# Substitutions at the interface of a minibinder for a NusG family protein

The starting design is an 84-residue minibinder whose first helix lies against a largely helical surface of its target, a transcription termination/antitermination NusG family protein from Erysipelotrichaceae. All structures and binding changes described here are computational predictions, not observations.

Target sequence: MNWYIVHVKSGKCQEIIDYLNTDQNIYAFLPKMEKWFSNSHIKEFQTSYMYPDYIFIRTSLNQEEFKMKYDDFFRSIRQMADLLEYDGMIALTSVEQMLLEKMFDNQDVIKHSTGHIVDSHLMINEGPLIGLEKRIKKIDRHKRVAILDCNIFGRIMKVPLEVISKS

Starting binder sequence: GEIEEEEEEIRRIKRTIMRQLYHQYFRAIFFIYDELEKSNLSPEEKERIYKRAEKKLDKILELLLRILRRAFKEIERRIRRRSR

Predicted starting complex, target first:
């Protein structure tokens, strides 16, 4: 399965997604993750967009097939959006793609993980961070995020983590 | 079976028509932008004209998609009734 990334400049994300999704070989989406939301009325994880201006495309089309089919389209909309794949095979490294594939659920959402701390060591109990403990560089328990040793689109990757106990 | 094949063909036709509607929408947007860039209008005049045209094209696309979806929903319903 091949991934392509479209950076949208104009606010026409949904129209581009809907167009691309008319192709049976294309699944275009905006990825989501759970974020901790806390105010006087609500304390819960809520789903939000990870990268609201970046369309992710998953496809069975290889690079040559995708270019043959869509090169003219993306050229024609260049004022609205850029296909980031043009500067290489894939806008993400193989490691970056693998991390996202591991963490996304069936609905392309990164759900929160739970864990606990024993003698300054983090142990992940449930969730997508199982097996990724060594990539966690920092934890913010108040914001309920884990900061990974990964940057995507120039942004430090923060993923949801709730530490349920510390001893 | 024959009903499942007919349903799949109707879905394929729907996708083909929807795809063409989006394609023409994006071509119209590009054409308007390109013609304004060739003009001697001020940047402010270009922006006003583009935004007004874009808004109208957005409404036309939404209307056509709604009409199309309703038509195909009715066709799919008739096919299911025949299968009973």
């Amino acid at each position: 399965m091949n991934w392509y990334i479209v950076h949208v400049k104009s606010g026409k994300c949904q129209e581009i997604i809907d167009y691309l999704n008319t192709d049976q070989n294309i699944y275009a989406f905006l990825p989501k993750m759970e974020k901790w939301f806390s105010n006087s009325h609500i304390k819960e994880f809520q789903t939000s967009y990870m990268y609201p201006d970046y369309i992710f495309i998953r496809t069975s089309l290889n690079q040559e097939e995708f270019k043959m089919k869509y090169d003219d389209f993306f050229r024609s909309i260049r004022q609205m959006a850029d296909l980031l794949e043009y500067d290489g095979m894939i806008a993400l490294t193989s490691v970056e793609q693998m991390l996202l594939e591991k963490m996304f659920d069936n609905q392309d959402v990164i759900k929160h993980s739970t864990g606990h701390i024993v003698d300054s060591h983090l142990m992940i109990n449930e969730g997508p961070l199982i097996g990724l403990e060594k990539r966690i560089k920092k934890i913010d328990r108040h914001k309920r995020v884990a900061i990974l040793d990964c940057n995507i689109f120039g942004r430090i990757m923060k993923v949801p983590l709730e530490v349920i106990s510390k001893s | 079976g024959e009903i499942e094949e007919e349903e799949e063909e109707i879905r394929r036709i729907k996708r083909t028509i929807m795809r063409q509607l989006y394609h023409q929408y994006f071509r119209a947007i590009f054409f308007i932008y390109d013609e304004l860039e060739k003009s001697n209008l001020s940047p402010e005049e270009k922006e006003r004209i583009y935004k007004r045209a874009e808004k109208k094209l957005d409404k036309i696309l939404e209307l056509l998609l709604r009409i199309l979806r309703r038509a195909f929903k009715e066709i799919e319903r008739r096919i299911r009734r025949r299968s009973r």

At the centre of the interface, binder Phe26 packs against target Glu15, Ile16, Tyr19, Phe73, Ile77 and Met80. On one side, binder Arg15, Arg19 and Tyr22 meet the target between Asp18 and Gln24, with the arginine at position 19 also reaching target Tyr70. On the other, binder Ile29, Phe30 and Tyr33 rest on target Met80, Ser76 and Gln79, respectively. Target Lys12 hydrogen-bonds to binder Tyr25 and forms salt bridges with Glu54 and Asp58 of the binder's second helix.

Each variant carries substitutions in the binder and is compared with the current lead, the best design so far.

## 1. Tyr22Ser, Tyr33Phe and Leu61Phe

If these substitutions are applied, binding is predicted to fall sharply. The variant has no reliable bound pose. In the starting design, binder Tyr22 packs on target Asp18 and Tyr19 and hydrogen-bonds to the aspartate, a reach that serine probably cannot match. The other changes, at binder position 33 beside target Gln79 and at the noncontacting position 61, may also contribute.

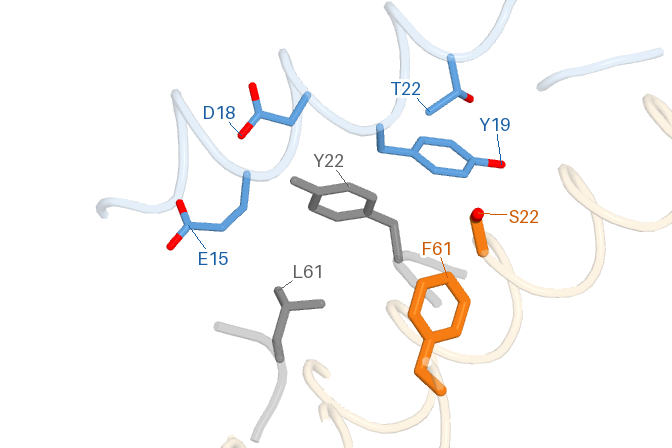
Tyr22Ser and Leu61Phe with target Glu15, Asp18, Tyr19 and Thr22, showing old side chains in gray, new ones in orange and target residues in blue. Throughout, dashed lines are the polar contacts of just the one model drawn; the text follows the consensus of the predictions, so the two can differ.

## 2. Ile3Lys, Asp34Glu and Ser83Tyr

The computed call on this set is favorable. Binder Asp34 has no steady partner, whereas glutamate, one methylene longer, forms a salt bridge with target Arg78. Binder Arg15 also gains packing on target Thr22. Since binder positions 3 and 83 remain out of contact, the bridge is a plausible, though untested, explanation. All three substitutions enter the current lead.

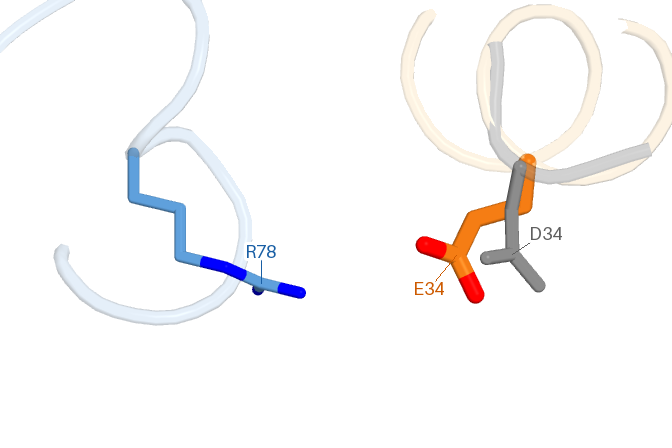
Asp34Glu with target Arg78.

## 3. Tyr25His and Tyr33Gln

This pair gives a large predicted loss of affinity. No dependable pose emerges. In the current lead, binder Tyr25 hydrogen-bonds to target Lys12 and packs on target Glu15, while binder Tyr33 lies against target Gln79. Smaller, more polar side chains may cover these surfaces poorly.

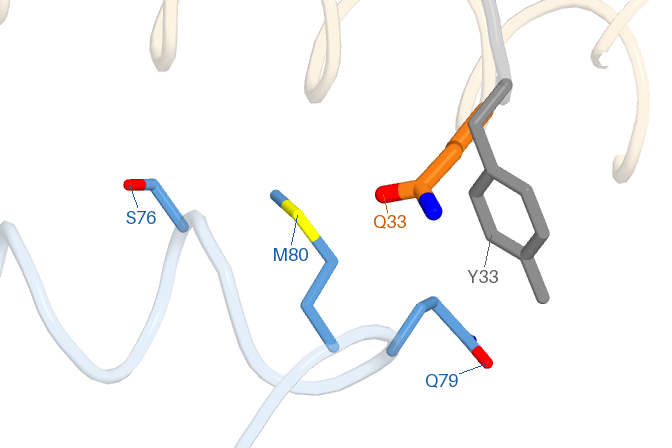
Tyr33Gln with target Ser76, Gln79 and Met80.

## 4. Arg19Asn, Phe30Gln and Ala71Val

This variant is predicted to perform far worse than the current lead. Binder Arg19 packs on target Tyr19, Thr22 and Tyr70 and hydrogen-bonds to the latter two; the shorter asparagine keeps only the bond to Thr22. Binder Gln30 trades packing on target Ser76 for a hydrogen bond to target Gln79, and binder position 71 stays out of contact. Reduced packing may underlie the loss.

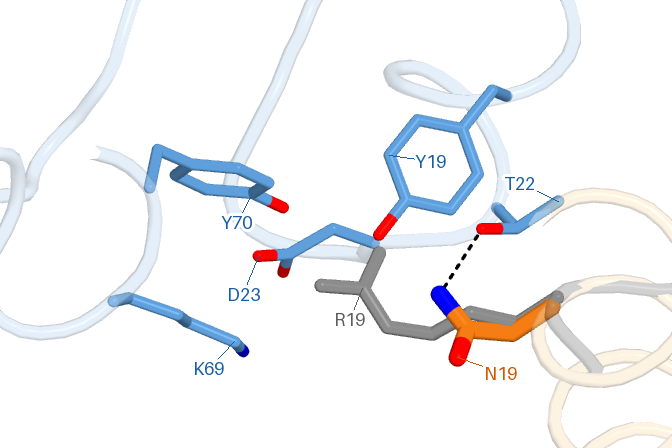
Arg19Asn with target Tyr19, Thr22, Lys69 and Tyr70.

## 5. Arg19Asn, Phe30Gln and Lys59Ala

With these substitutions, modelled binding drops steeply. Binder Asn19 again holds only target Thr22, although binder Gln30 now stays on target Ser76. Binder position 59 touches the target in neither form. The repeated outcome implicates the two shared substitutions without separating them.

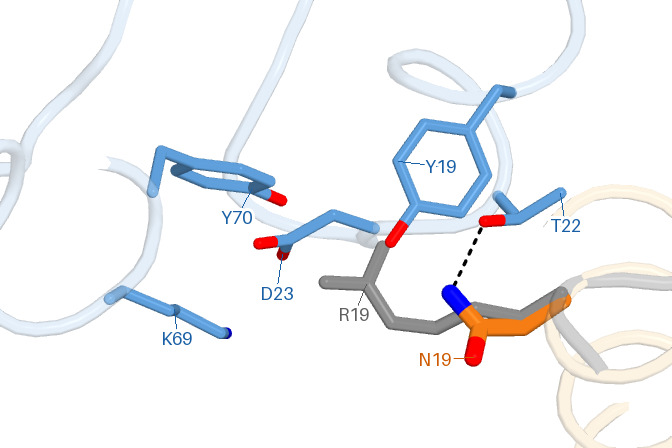
Arg19Asn with target Tyr19, Thr22, Asp23 and Tyr70.

## 6. Ile17Lys and His23Tyr

For this pair, the predicted effect on binding is favorable. Binder His23 only grazes target Tyr19, whereas the larger tyrosine packs against it. Binder position 17 makes no steady contact, so the added aromatic packing is the likelier cause. Both substitutions are carried forward.

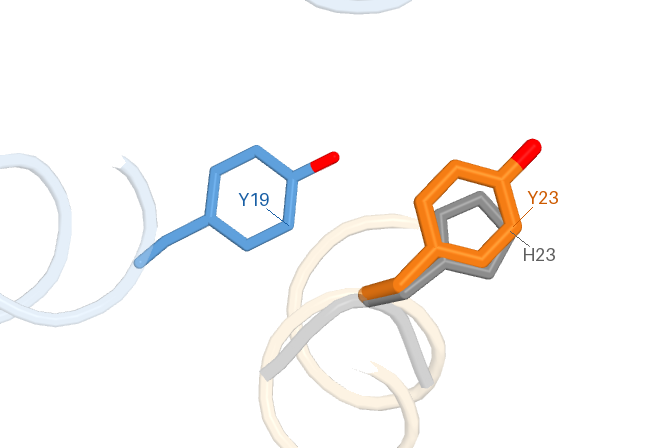
His23Tyr with target Tyr19.

## 7. Arg19Ala and Tyr50His

These substitutions bring a large loss of predicted affinity. Binder Ala19 retains packing on target Thr22 but none of arginine's contacts with target Tyr19 and Tyr70. Binder His50 loses the hydrogen bond that tyrosine makes to target Gln79. Binder Phe26 also parts from target Tyr19, suggesting that the disturbance reaches the central pocket.

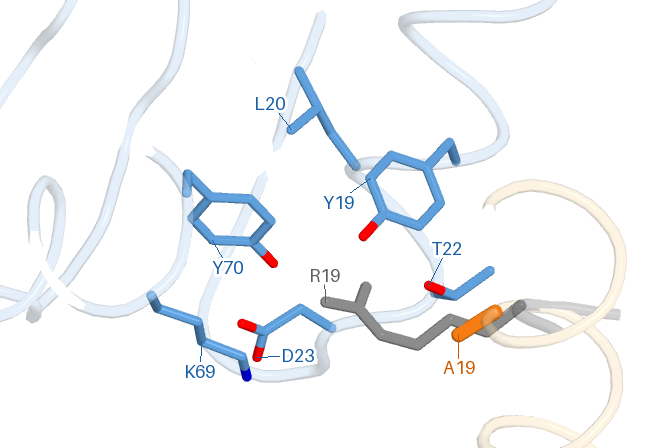
Arg19Ala with target Tyr19, Thr22, Lys69 and Tyr70.

## 8. Arg19Lys, Phe30Gln and Tyr33Lys

Against the target, this variant is expected to fare much worse than the current lead. Binder Lys19 preserves most of arginine's contacts, including the hydrogen bond to target Tyr70. Binder Gln30 hydrogen-bonds to target Gln79 but gives up packing on target Ser76 and Arg78, and binder Lys33 merely brushes Gln79 where tyrosine packs on it. Weaker coverage of this flank may explain the result.

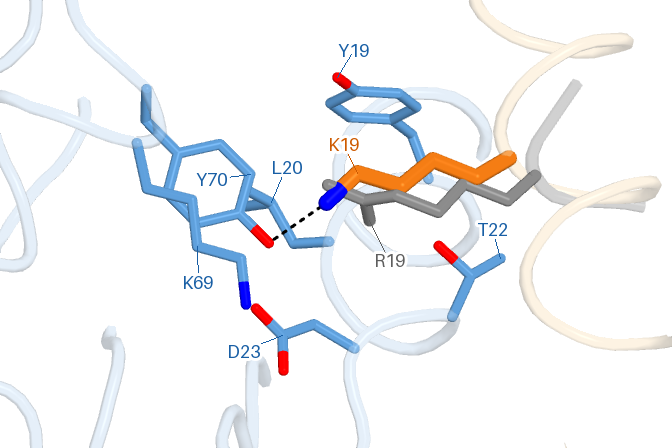
Arg19Lys with target Tyr19, Thr22, Lys69 and Tyr70.

## 9. Arg19Lys, Phe26Leu and Phe30Gln

If these changes are made, predicted binding stays about flat. Binder Lys19 loses target Tyr70, and the smaller binder Leu26 relinquishes target Ile77 and Met80. Binder Gln30, however, now packs on target Ser76, Ile77 and Gln79 and hydrogen-bonds to both the backbone and side chain of Gln79. Binder Arg27 gains a bond to the backbone of target Ser76. Gains and losses apparently balance, and the current lead stands.

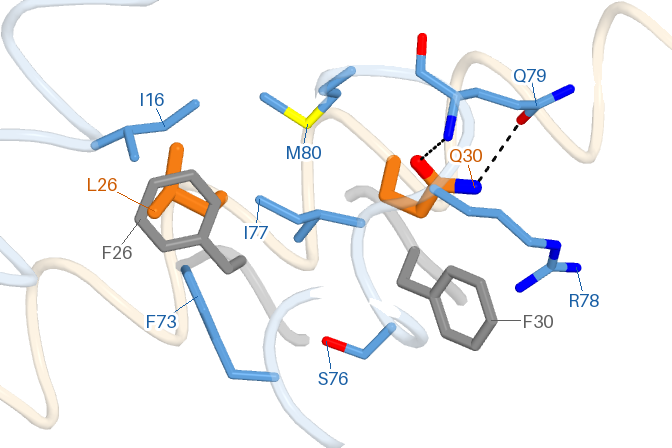
Phe26Leu and Phe30Gln with target Phe73, Ser76, Ile77, Gln79 and Met80.

## 10. Phe26Leu, Phe30Gln and Tyr33Ile

The computed call on this combination is favorable. Binder Leu26 again releases target Ile77 and Met80, while binder Gln30 packs on target Ser76, Ile77 and Gln79 and bonds to the Gln79 backbone. Leucine may leave room for glutamine to settle closer. Binder Ile33 maintains packing on target Gln79, binder Tyr23 gains target Phe73, and binder Tyr22 exchanges its hydrogen bond to target Asp18 for packing on target Thr22. The three substitutions join the current lead, their individual shares unresolved.

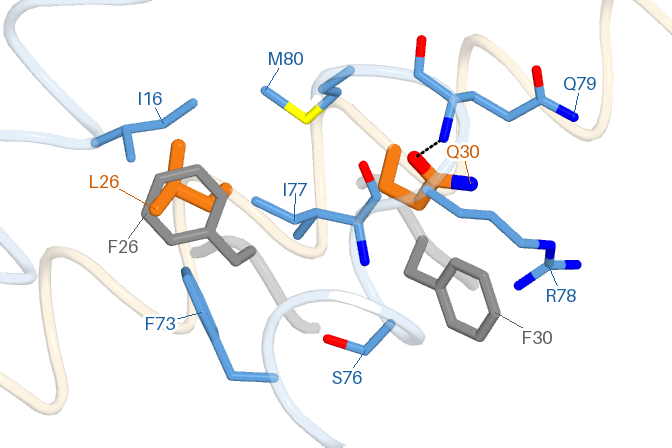
Phe26Leu and Phe30Gln with target Ile16, Phe73, Ser76, Ile77 and Gln79.

## 11. Arg19Lys and Leu21Ile

This pair leaves predicted affinity near parity. Binder Lys19 packs on target Tyr19 and Thr22 but loses arginine's hydrogen bonds and its contact with target Tyr70. Binder position 21 remains out of contact. A long cationic side chain therefore seems adequate without those bonds. Neither change is retained.

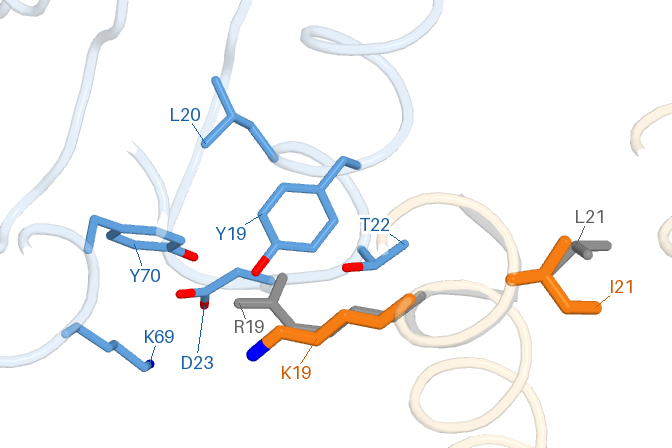
Arg19Lys and Leu21Ile with target Tyr19, Thr22 and Tyr70.

## 12. Arg19Pro and Ile29Leu

This variant is predicted to perform far below the current lead. Binder Pro19 touches the same target residues as the preceding lysine, and binder Leu29 keeps target Met80 while adding target Lys12, so these contacts explain little. Proline lacks a backbone amide hydrogen and may distort the helix, consistent with binder Arg15, Tyr25 and Leu26 losing packing on target Gln24, Lys12 and Tyr19, respectively.

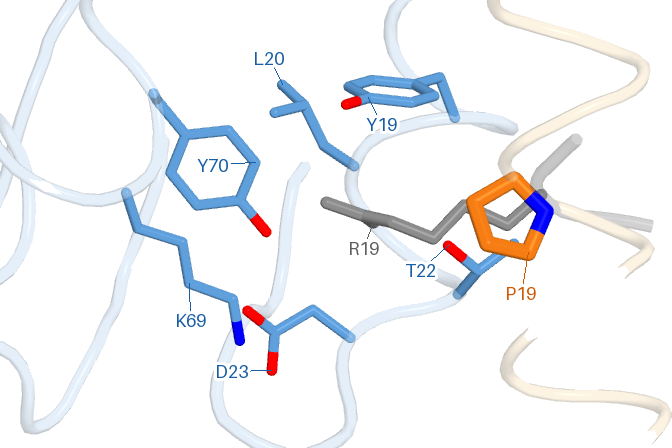
Arg19Pro with target Tyr19, Leu20, Thr22 and Tyr70.

## 13. Arg11Asp and Arg19Lys

With this pair applied, binding is expected to stay roughly level. Binder position 11 goes from no steady contact to a faint touch on target Gln24. Binder Lys19 again keeps only packing on target Tyr19 and Thr22, reinforcing the inference that arginine's hydrogen bonds are dispensable here. The current lead is unchanged.

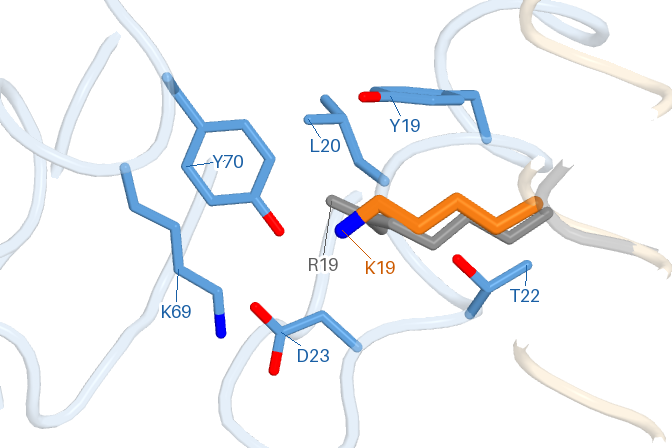
Arg19Lys with target Tyr19, Thr22, Asp23 and Tyr70.

## 14. Arg19Asn, Leu26Phe and Arg27Met

The predicted effect of this set is unfavorable. Binder Asn19 stays on target Tyr19 and Thr22 but loses target Tyr70. Binder Met27 packs on target Ser76 yet cannot donate arginine's hydrogen bond to its backbone. Binder Phe26 regains target Ile77 and Met80 as binder Gln30 loses Ile77, suggesting that the two compete for space, though any of the substitutions could be responsible.

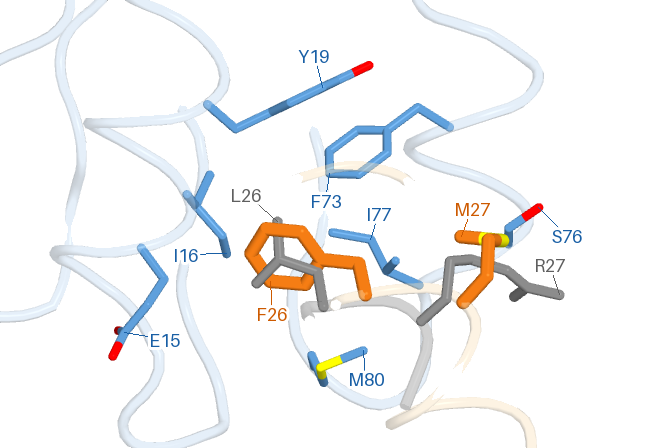
Leu26Phe and Arg27Met with target Phe73, Ser76, Ile77 and Met80.

## 15. Tyr22Phe and Glu34Ala

These substitutions yield a large predicted affinity loss. The variant cannot be placed with confidence. Alanine cannot sustain the salt bridge from binder Glu34 to target Arg78. Phenylalanine keeps the ring that binder Tyr22 packs on target Asp18, Tyr19 and Thr22, but lacks the hydroxyl, which may suit this partly polar surface. The two effects cannot be separated.

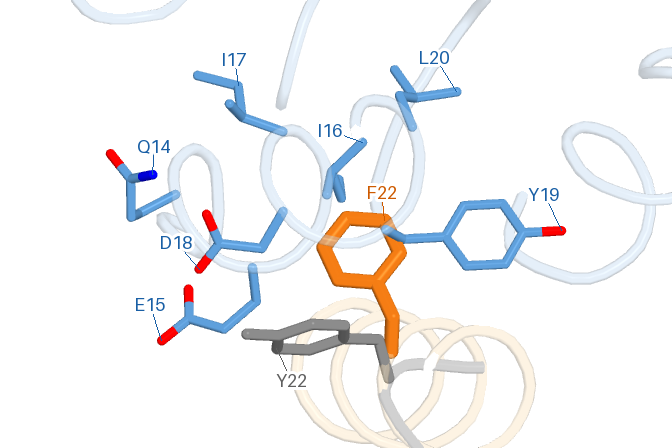
Tyr22Phe, laid onto the earlier design's pose, with target Glu15, Asp18 and Tyr19.

## 16. Arg19Trp, Tyr22Leu and Tyr50Lys

Against the target, this variant is modelled as far worse than the current lead. It has no trustworthy pose. Binder Arg19 and Tyr22 together cover target Tyr19 and Thr22, and a bulky tryptophan beside a shorter leucine may fit that surface badly. Binder Tyr50 only skims target Ser10 and Lys12, but lysine there could repel the latter.

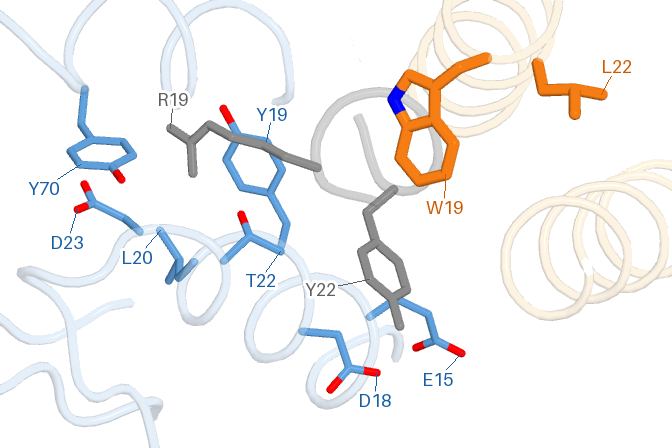
Arg19Trp and Tyr22Leu, laid onto the earlier design's pose, with target Asp18, Tyr19, Thr22 and Tyr70.

## The final design and what the predictions favor

The best design is variant 10, which carries Ile3Lys, Ile17Lys, His23Tyr, Phe26Leu, Phe30Gln, Tyr33Ile, Asp34Glu and Ser83Tyr. It is predicted to bind far better than the starting design, with a confidently modelled interface.

Final binder sequence: GEKEEEEEEIRRIKRTKMRQLYYQYLRAIQFIIEELEKSNLSPEEKERIYKRAEKKLDKILELLLRILRRAFKEIERRIRRRYR

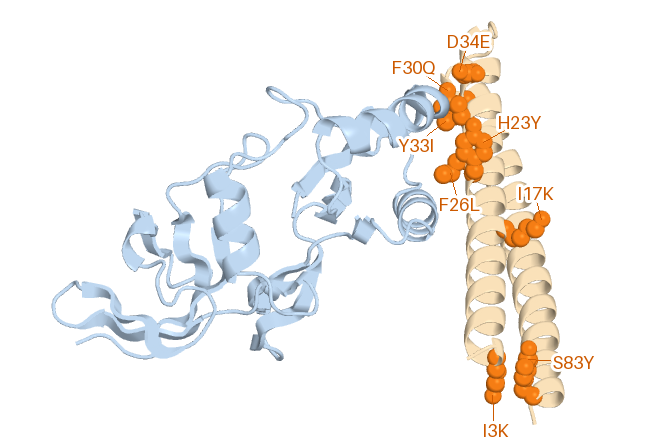
The final complex, with the target in pale blue, the binder in pale orange and side chains that differ from the start as orange spheres.

Because substitutions come in groups, the preferences at individual positions are inferences. Around target Tyr19, the predictions favor a long cationic residue, arginine or lysine, at binder position 19 and tyrosines at 22 and 23. They favor leucine at binder position 26, against target Ile16 and Phe73, paired with glutamine at 30 to engage the backbone of target Gln79. The best design completes this flank with binder Arg27 bonded to target Ser76, Ile29 and Ile33 packed on target Met80 and Gln79, and Glu34 bridged to target Arg78. It also retains binder Tyr25, Glu54 and Asp58 around target Lys12.

The predictions argue against short residues, proline or tryptophan at binder position 19, glutamine or lysine at 33, and Gln30 alongside Phe26. Every variant that replaces binder Tyr22 or Tyr25 lacks a reliable pose, so both are best preserved.